# A nanobody against an XRE family regulator, edit by edit

The starting design was a 116-residue nanobody (VHH) lying across the helices and adjoining loops of a DNA-binding XRE family transcriptional regulator from Bacteroidota. All structures and binding changes described here were computed, not measured at the bench.

Target sequence: MLFSEKIKQLREERSMPQRLPAAELEIDTATYCKIERGDRRAKRNQVTTLSKIFKVNEEELVVLWLADQIMTLVENDKQVAAKALEIVKQNV

Starting nanobody: QLQLVESGGGLVQAGGSLRLSCTASGSLFQAGWFRQGPGKEREFVAVIMSVSGGPYYVDSVKGRFTISRDNAKNTLYLQMNSLKSEDTAVYYCAADDAGFENGHYWGKGTRVTVSS

Computed backbone of the complex, before any changes:
Amino acid sequence: MLFSEKIKQLREERSMPQRLPAAELEIDTATYCKIERGDRRAKRNQVTTLSKIFKVNEEELVVLWLADQIMTLVENDKQVAAKALEIVKQNV
Amino acid sequence: QLQLVESGGGLVQAGGSLRLSCTASGSLFQAGWFRQGPGKEREFVAVIMSVSGGPYYVDSVKGRFTISRDNAKNTLYLQMNSLKSEDTAVYYCAADDAGFENGHYWGKGTRVTVSS
């Protein structure tokens, strides 16, 4: 999971315990841990808050967050996924 | 690049107080204190977080230590009261730069020794 790995990297670079971003997001540490593991999808507003906590470009995080969802959506149809994504790219 | 310089460490008897300072070469975003005791990993002590602006402390120092900052002087403080021998460590200042680029920086540390 690209988003979860990025968030974990940003936190670990700062030697920050998980309870700090959890508190800033107003969620318990267990829920934050699930988000960081990829077992729970962050809400869109939580991505915005995480970009502020870690002082990164919000677009960078949103791109990864969306990419993870698209990869899950096409997981069982990988052979045709690229063709479908090309059609999407041409219409967005 | 953000440069951080700690000061205020020294030798103090248990029960005593010290005030640590960290002077930055530029504006601070998130800023905090970490420490590393002999033979131990570096641990979080205190931080002022960006979103809430509120201070957070490791449980072992809550009620004894106070983090604060003076933005006009680009300086972060740690007031350490009721010091215990287990507070003996090298104390590091760490901060994010307030600019656009994602940068996280560490000072060289200041040693605190608490004797009985």
């Amino acid at each position: 999971m690209l988003f979860s790995e990025k968030i974990k990297q940003l936190r670990e670079e700062r030697s920050m315990p998980q309870r700090l971003p959890a508190a800033e997001l107003e969620i318990d540490t267990a829920t934050y841990c699930k988000i960081e593991r990829g077992d729970r999808r962050a809400k869109r507003n939580q991505v915005t808050t995480l970009s502020k906590i870690f002082k990164v470009n919000e677009e960078e995080l949103v791109v990864l967050w969306l990419a993870d969802q698209i990869m899950t959506l096409v997981e069982n149809d990988k052979q045709v996924a690229a063709k479908a994504l090309e059609i999407v790219k041409q219409n967005v | 690049q953000l440069q951080l310089v700690e000061s205020g460490g020294g030798l103090v008897q248990a029960g005593g107080s010290l005030r640590l300072s960290c002077t930055a070469s530029g504006s601070l975003f998130q800023a905090g204190w970490f420490r590393q005791g002999p033979g131990k990993e570096r641990e979080f002590v205190a931080v002022i977080m960006s979103v809430s602006g509120g201070p957070y402390y490791v449980d072992s120092v809550k009620g004894r230590f106070t983090i604060s900052r003076d933005n006009a002087k680009n300086t972060l403080y740690l007031q350490m009261n009721s010091l215990k021998s287990e507070d003996t460590a090298v104390y590091y200042c760490a901060a994010d730069d307030a600019g656009f680029e994602n940068g996280h920086y560490w000072g060289k540390g200041t040693r605190v020794t608490v004797s009985s």

Numbering runs sequentially along each chain and follows no antibody scheme. The nanobody's F44, M49 and Y56 gathered around target L20, while its V51, S52 and Y56 hydrogen-bonded to target E24. Along a second stretch, target K52 to K55, binder Q30, S50, A98 and G99 made hydrogen bonds and binder F29 leaned on K55. Binder D96 formed a salt bridge with target R14, with binder H104 alongside.

Each round edited the parent sequence, meaning the best design so far, and was judged against it. Edits always refer to the nanobody.

## The L20–E24 helix and the backbone at K52

Round 1 tested Y56N, and the verdict was a large predicted loss. The tyrosine had lain across target L20, A23 and E24 and hydrogen-bonded to E24. The variant could not be placed reliably, so its contacts are unknown, but asparagine is probably too short and polar to cover that helix face.

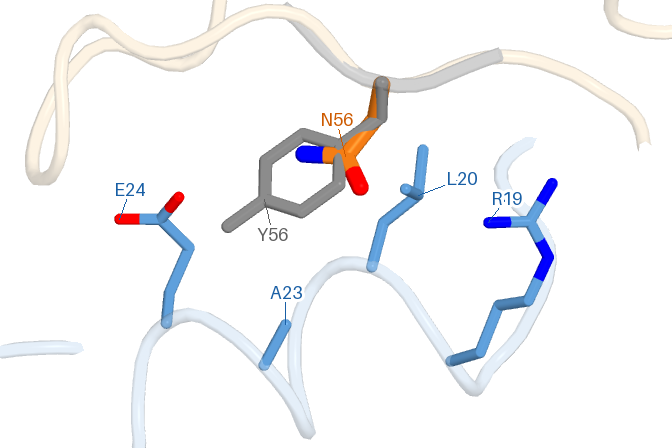
Y56N beside target R19, L20, A23 and E24, with the old side chain gray, the new one orange and target residues blue. Dashes in these pictures mark polar contacts in a single prediction; a bond that most other predictions lack is treated as absent in the text.

With S50D in round 2, the binder's predicted hold loosened sharply. Serine had hydrogen-bonded to the backbone of target K52, and the aspartate variant found no convincing position. A carboxylate cannot donate a hydrogen bond and is costly to bury, either of which may have mattered.

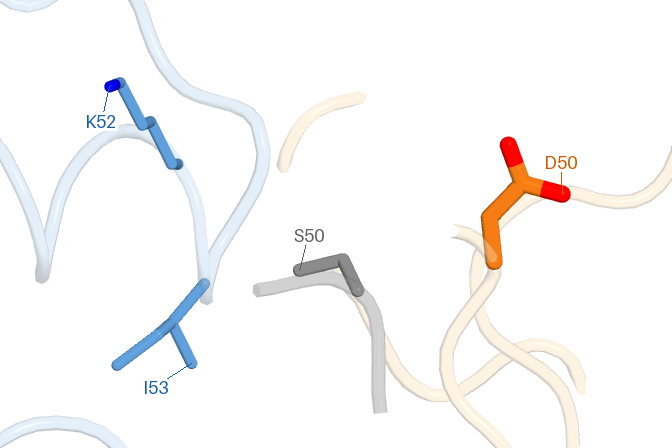
S50D near target K52 and I53, with the variant overlaid on the parent's pose.

Given Y56F and D97Y in round 3, the complex was expected to be less stable. Phenylalanine keeps the ring but lacks the hydroxyl suited to target E24, while binder D97 had only grazed target K55. The binding geometry was uncertain. The milder loss than with Y56N hints that the ring has value, though the second edit clouds the comparison.

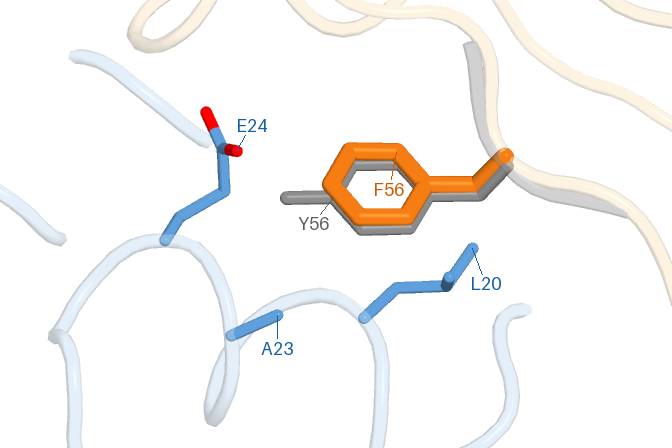
Y56F with target L20, A23 and E24.

Round 4 paired S50Y with Y56M and returned a large computed loss. A bulky ring replaced the serine at the backbone of target K52, and a flexible chain replaced the tyrosine bonded to target E24. No dependable arrangement emerged, and either edit could have been responsible.

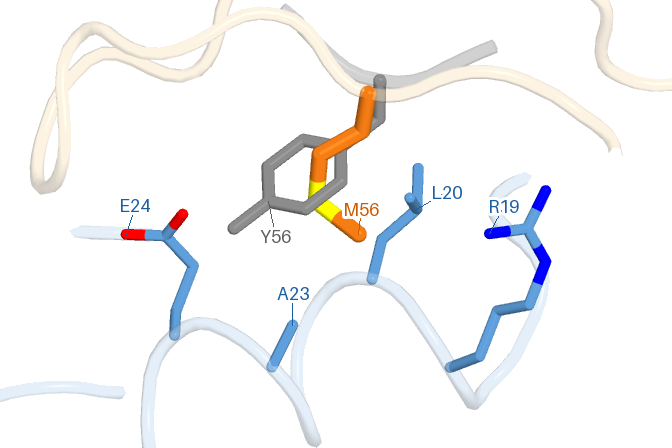
Y56M with target R19, L20, A23 and E24.

## Around target I53, K55 and M16

With Q30D and H104W in round 5, the modelled grip weakened greatly. Binder Q30 had hydrogen-bonded to the backbone of target I53, and binder H104 had rested on target R14. The new contacts could not be read. Aspartate lacks the amide's donor group and tryptophan needs more room than histidine, so both were plausible causes.

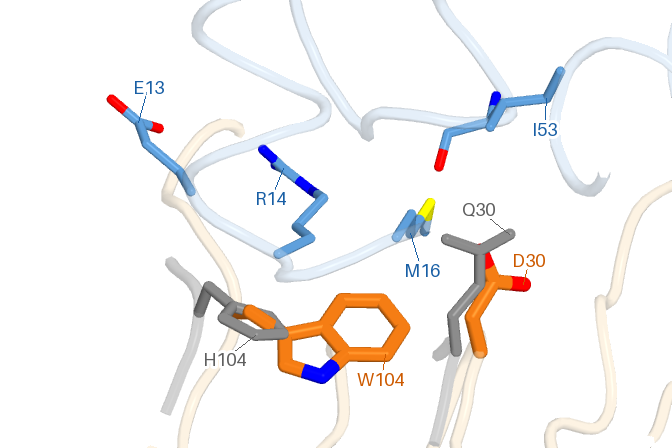
H104W and Q30D among target E13, R14, M16 and I53.

Once the binder took on F29I and Y56L in round 6, the complex was predicted to be far less stable. Branched aliphatic side chains replaced the rings lying on target K55 and on the L20–E24 helix, and the binder's placement became doubtful. Hydrophobicity alone apparently did not suffice at one or both sites.

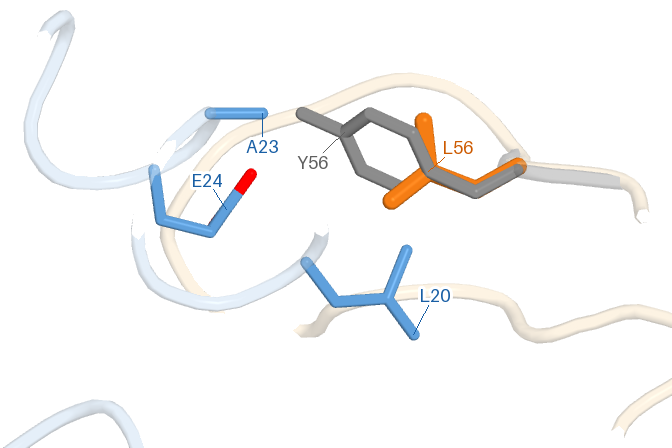
Y56L against target L20, A23 and E24, superposed on the parent's pose.

For M49F with N102Y in round 7, the verdict was a heavy predicted loss. Methionine had nestled among target M16, L20 and E24, whereas binder N102 only brushed target K55 and V56. A rigid ring may fit poorly where methionine can bend, but there was no trustworthy structure to confirm that.

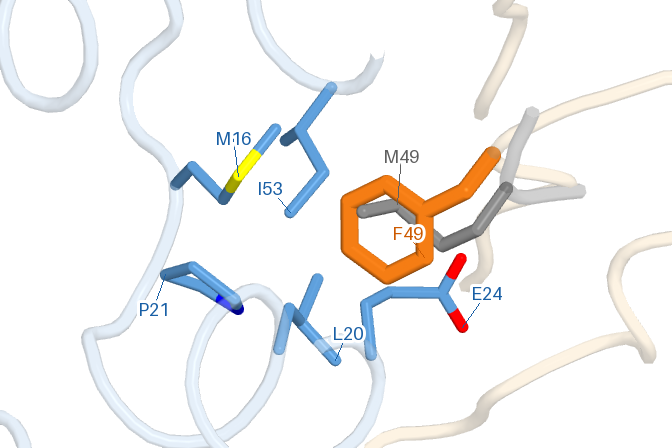
M49F overlaid on the parent's pose, with target M16, L20, P21, E24 and I53.

With F29Y in round 8, the predicted hold tightened greatly. The ring stayed on target K55, and the residue now also lay against target K52 and hydrogen-bonded to its backbone. Elsewhere, binder E101 settled against target V56 and N57, and binder N102 made a main-chain hydrogen bond with the backbone of K55, while binder G99 lost its bond to that lysine.

The added hydroxyl probably anchored a ring that already fitted, which may in turn have helped the nanobody's third binding loop to seat. F29Y was carried into the parent sequence.

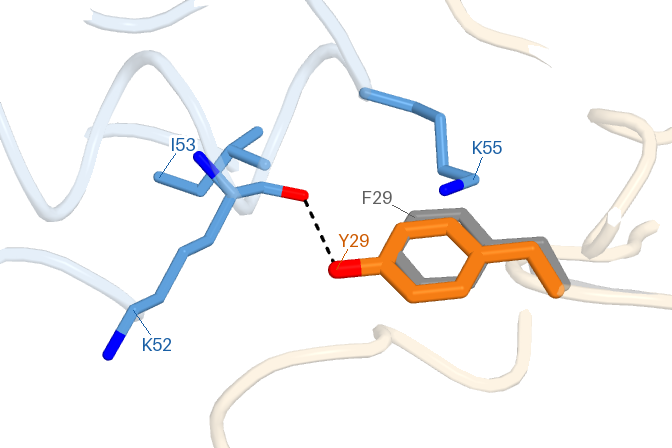
F29Y with target K52, I53 and K55.

## The K52–N57 stretch and R14

Given N102Y and H104R in round 9, the complex was expected to be much less stable. Binder N102 had paired with the backbone of target K55 and touched V56, and binder H104 had lain on target R14. The variant had no well-defined binding mode. Crowding by tyrosine and repulsion between the arginines are both reasonable suspects.

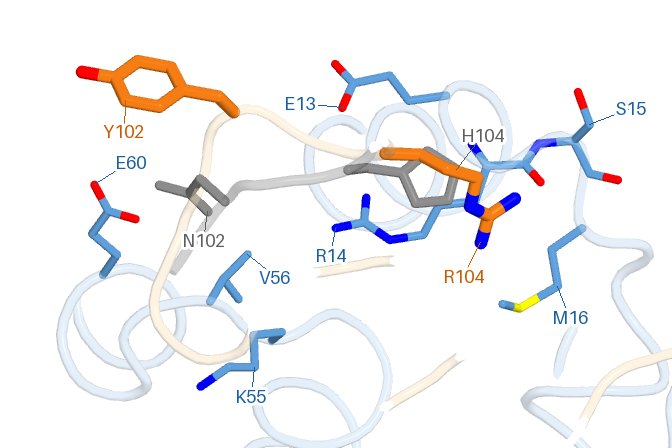
N102Y and H104R superposed on the parent's pose, with target E13 to M16, K55, V56 and E60.

Round 10 tested S50L, and the result was a large computed loss. Leucine gave up the hydrogen bond to the backbone of target K52 and made no lasting contact in return. Binder M49 also left target L20, and binder E101 left target V56 and N57, suggesting that the extra bulk disturbed the wider fit.

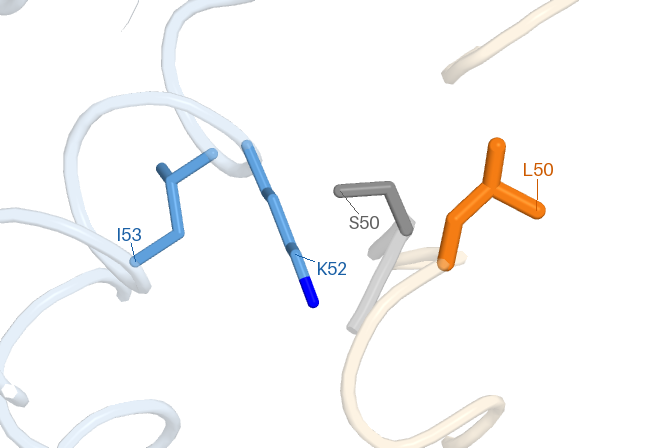
S50L beside target K52 and I53.

With Y29N and D97F in round 11, the modelled hold slackened severely. The edits removed the tyrosine spanning target K52 and K55 and put a hydrophobic ring where aspartate had skimmed K55. Losing the tyrosine seems the likelier cause, although the edits were not separated and the variant's orientation was unresolved.

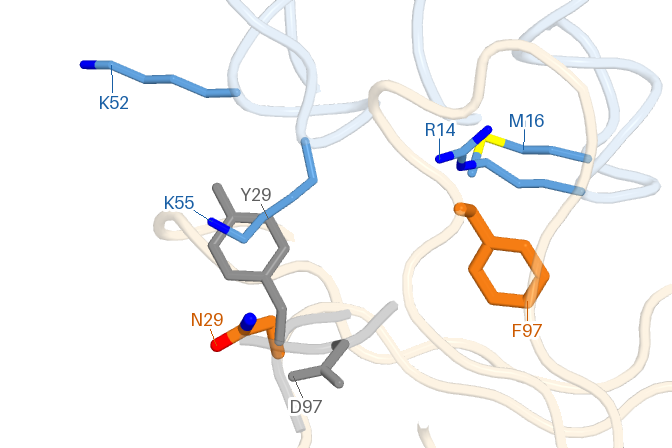
Y29N and D97F overlaid on the parent's pose, with target R14, M16, K52 and K55.

When the binder acquired N102D in round 12, the complex was predicted to be far less stable. Asparagine had touched target V56 and bonded to K55 through its main chain, which aspartate could also do, so those contacts do not explain the result. The variant could not be positioned reliably. Its new charge may have been unwelcome near target E60.

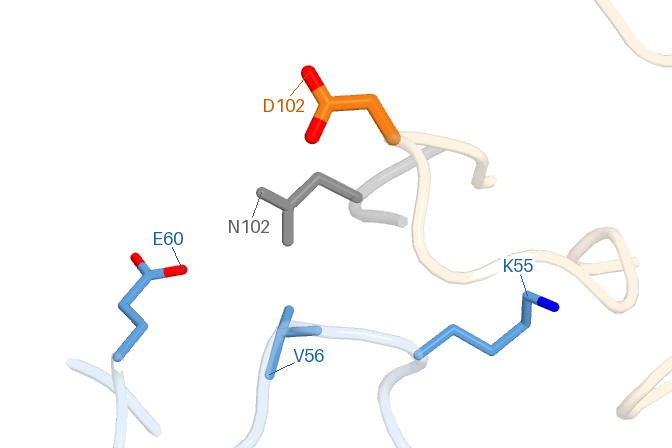
N102D with target K55, V56 and E60.

Round 13 combined M49F with E101Y, for a large predicted loss. Rings replaced the methionine among target M16, L20 and E24 and the glutamate against target V56 and N57, leaving no credible model of the complex. M49F had now appeared in two poor variants, though never alone.

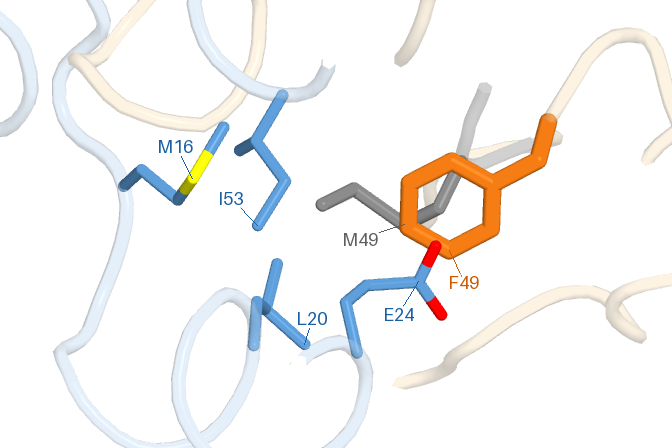
M49F superposed on the parent's pose, with target M16, L20, E24 and I53.

With H104L in round 14, the computed grip loosened greatly. Leucine still touched target R14, but binder Y29 no longer lay against target K52, and binder E101 came away from target V56 and N57. A flat, polar histidine may sit against arginine in a way that keeps the rest of the interface aligned.

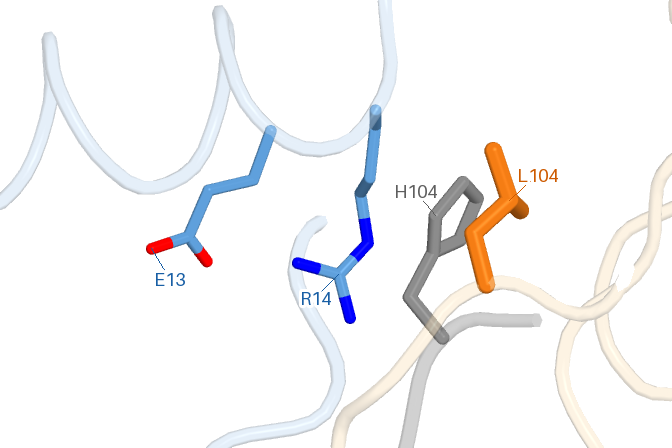
H104L next to target E13 and R14.

Given Y29M and D96F in round 15, the complex was expected to be much less stable. Methionine lacks the hydroxyl that reached the backbone of target K52, and phenylalanine cannot form the salt bridge with target R14. Either loss could account for the outcome, and the new contacts were too uncertain to interpret.

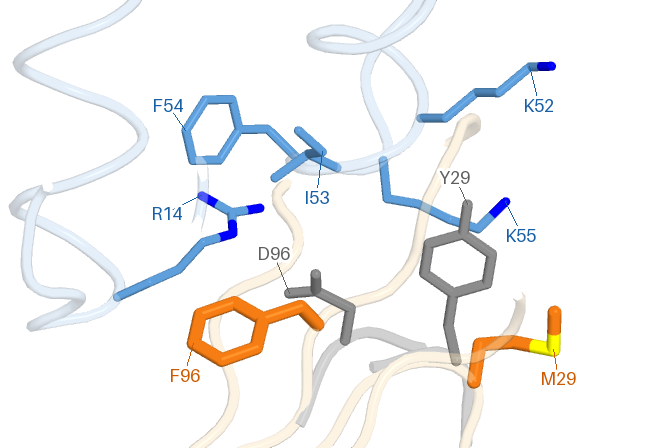
D96F and Y29M overlaid on the parent's pose, with target R14 and K52 to K55.

## Target I53 and the rim of the interface

Round 16 tested Q30N with G54R, and the verdict was a predicted gain. The shorter amide kept the hydrogen bond to the backbone of target I53, and arginine just reached target A23, where glycine had made no consistent contact. Binder V51 gained contact with I53, and binder E101 hydrogen-bonded to target N57.

In exchange, binder M49 left target L20, and the hydrogen bonds from binder S50 to target K52 and binder V51 to target E24 disappeared. The binder may have reseated toward I53, but neither edit can be credited alone. Both joined the parent sequence.

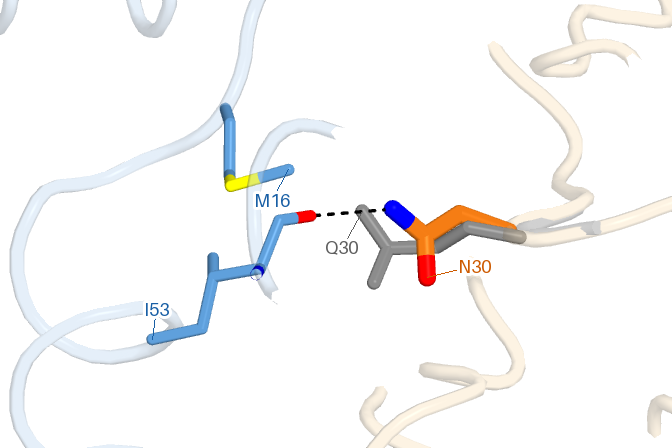
Q30N with target M16 and I53.

With F100E and G103S in round 17, the modelled hold tightened. Glutamate only grazed target K55, as phenylalanine had, and serine brushed target R14, where glycine had no regular partner. Binder N102 gained a hydrogen bond to R14, while binder E101 lost its bond to target N57. The benefit was perhaps indirect, with serine restraining the loop or glutamate complementing the nearby positive charge. Both edits were kept.

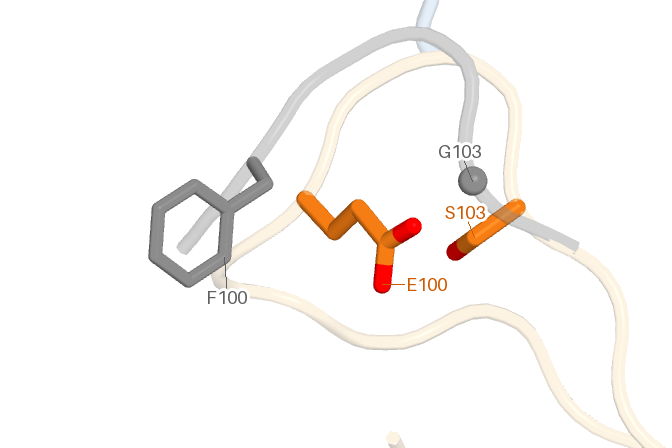
F100E and G103S, with no target residue near enough to be drawn.

## What the target wants from a binder

The best design carried F29Y, Q30N, G54R, F100E and G103S. It ranked far above the start in predicted binding, and its interface was modelled with confidence.

Final nanobody: QLQLVESGGGLVQAGGSLRLSCTASGSLYNAGWFRQGPGKEREFVAVIMSVSGRPYYVDSVKGRFTISRDNAKNTLYLQMNSLKSEDTAVYYCAADDAGEENSHYWGKGTRVTVSS

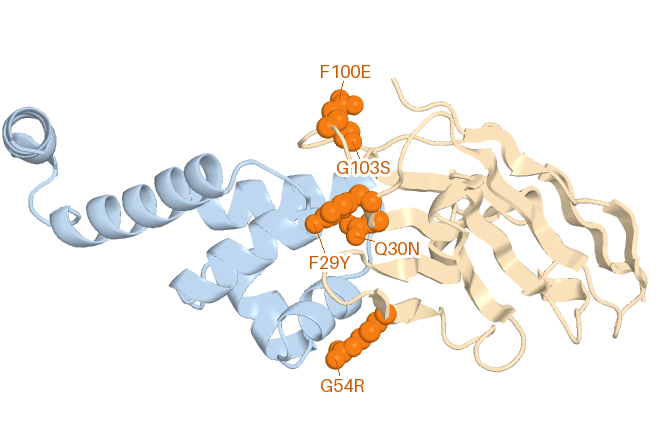
The whole final complex, with the target pale blue, the binder pale orange and side chains that differ from the start as orange spheres.

The predictions favor tyrosines at binder positions 29 and 56, each combining a broad ring with a hydrogen bond. Y29 covered target K52 and K55 and was the only gain traced to a single edit. Y56 covered target L20, A23 and E24, and every variant that replaced it fared worse. Binder F44, V47, M49 and V51 supplied hydrophobic contact around target M16, P17, L20 and I53. Binder S52 and Y57 bonded to target E24 and R19, and binder F34 and W106 lay on target S15, though these were never varied.

The preferred polar residues were compact: an amide at binder position 30 for the backbone of target I53, a neutral asparagine at 102 between target K55 and R14, and D96 and H104 against R14. Serine was favored at 50 even though its hydrogen bond eventually disappeared, so its small size may be what counts.

The predictions argue most directly against asparagine at 56, aspartate or leucine at 50, aspartate at 102 and leucine at 104. Paired edits also caution against new aromatic bulk at 49, 96, 97, 101, 102 and 104. New charged or polar side chains were best accommodated at the rim, at binder positions 54, 100 and 103, where they hardly touched the target.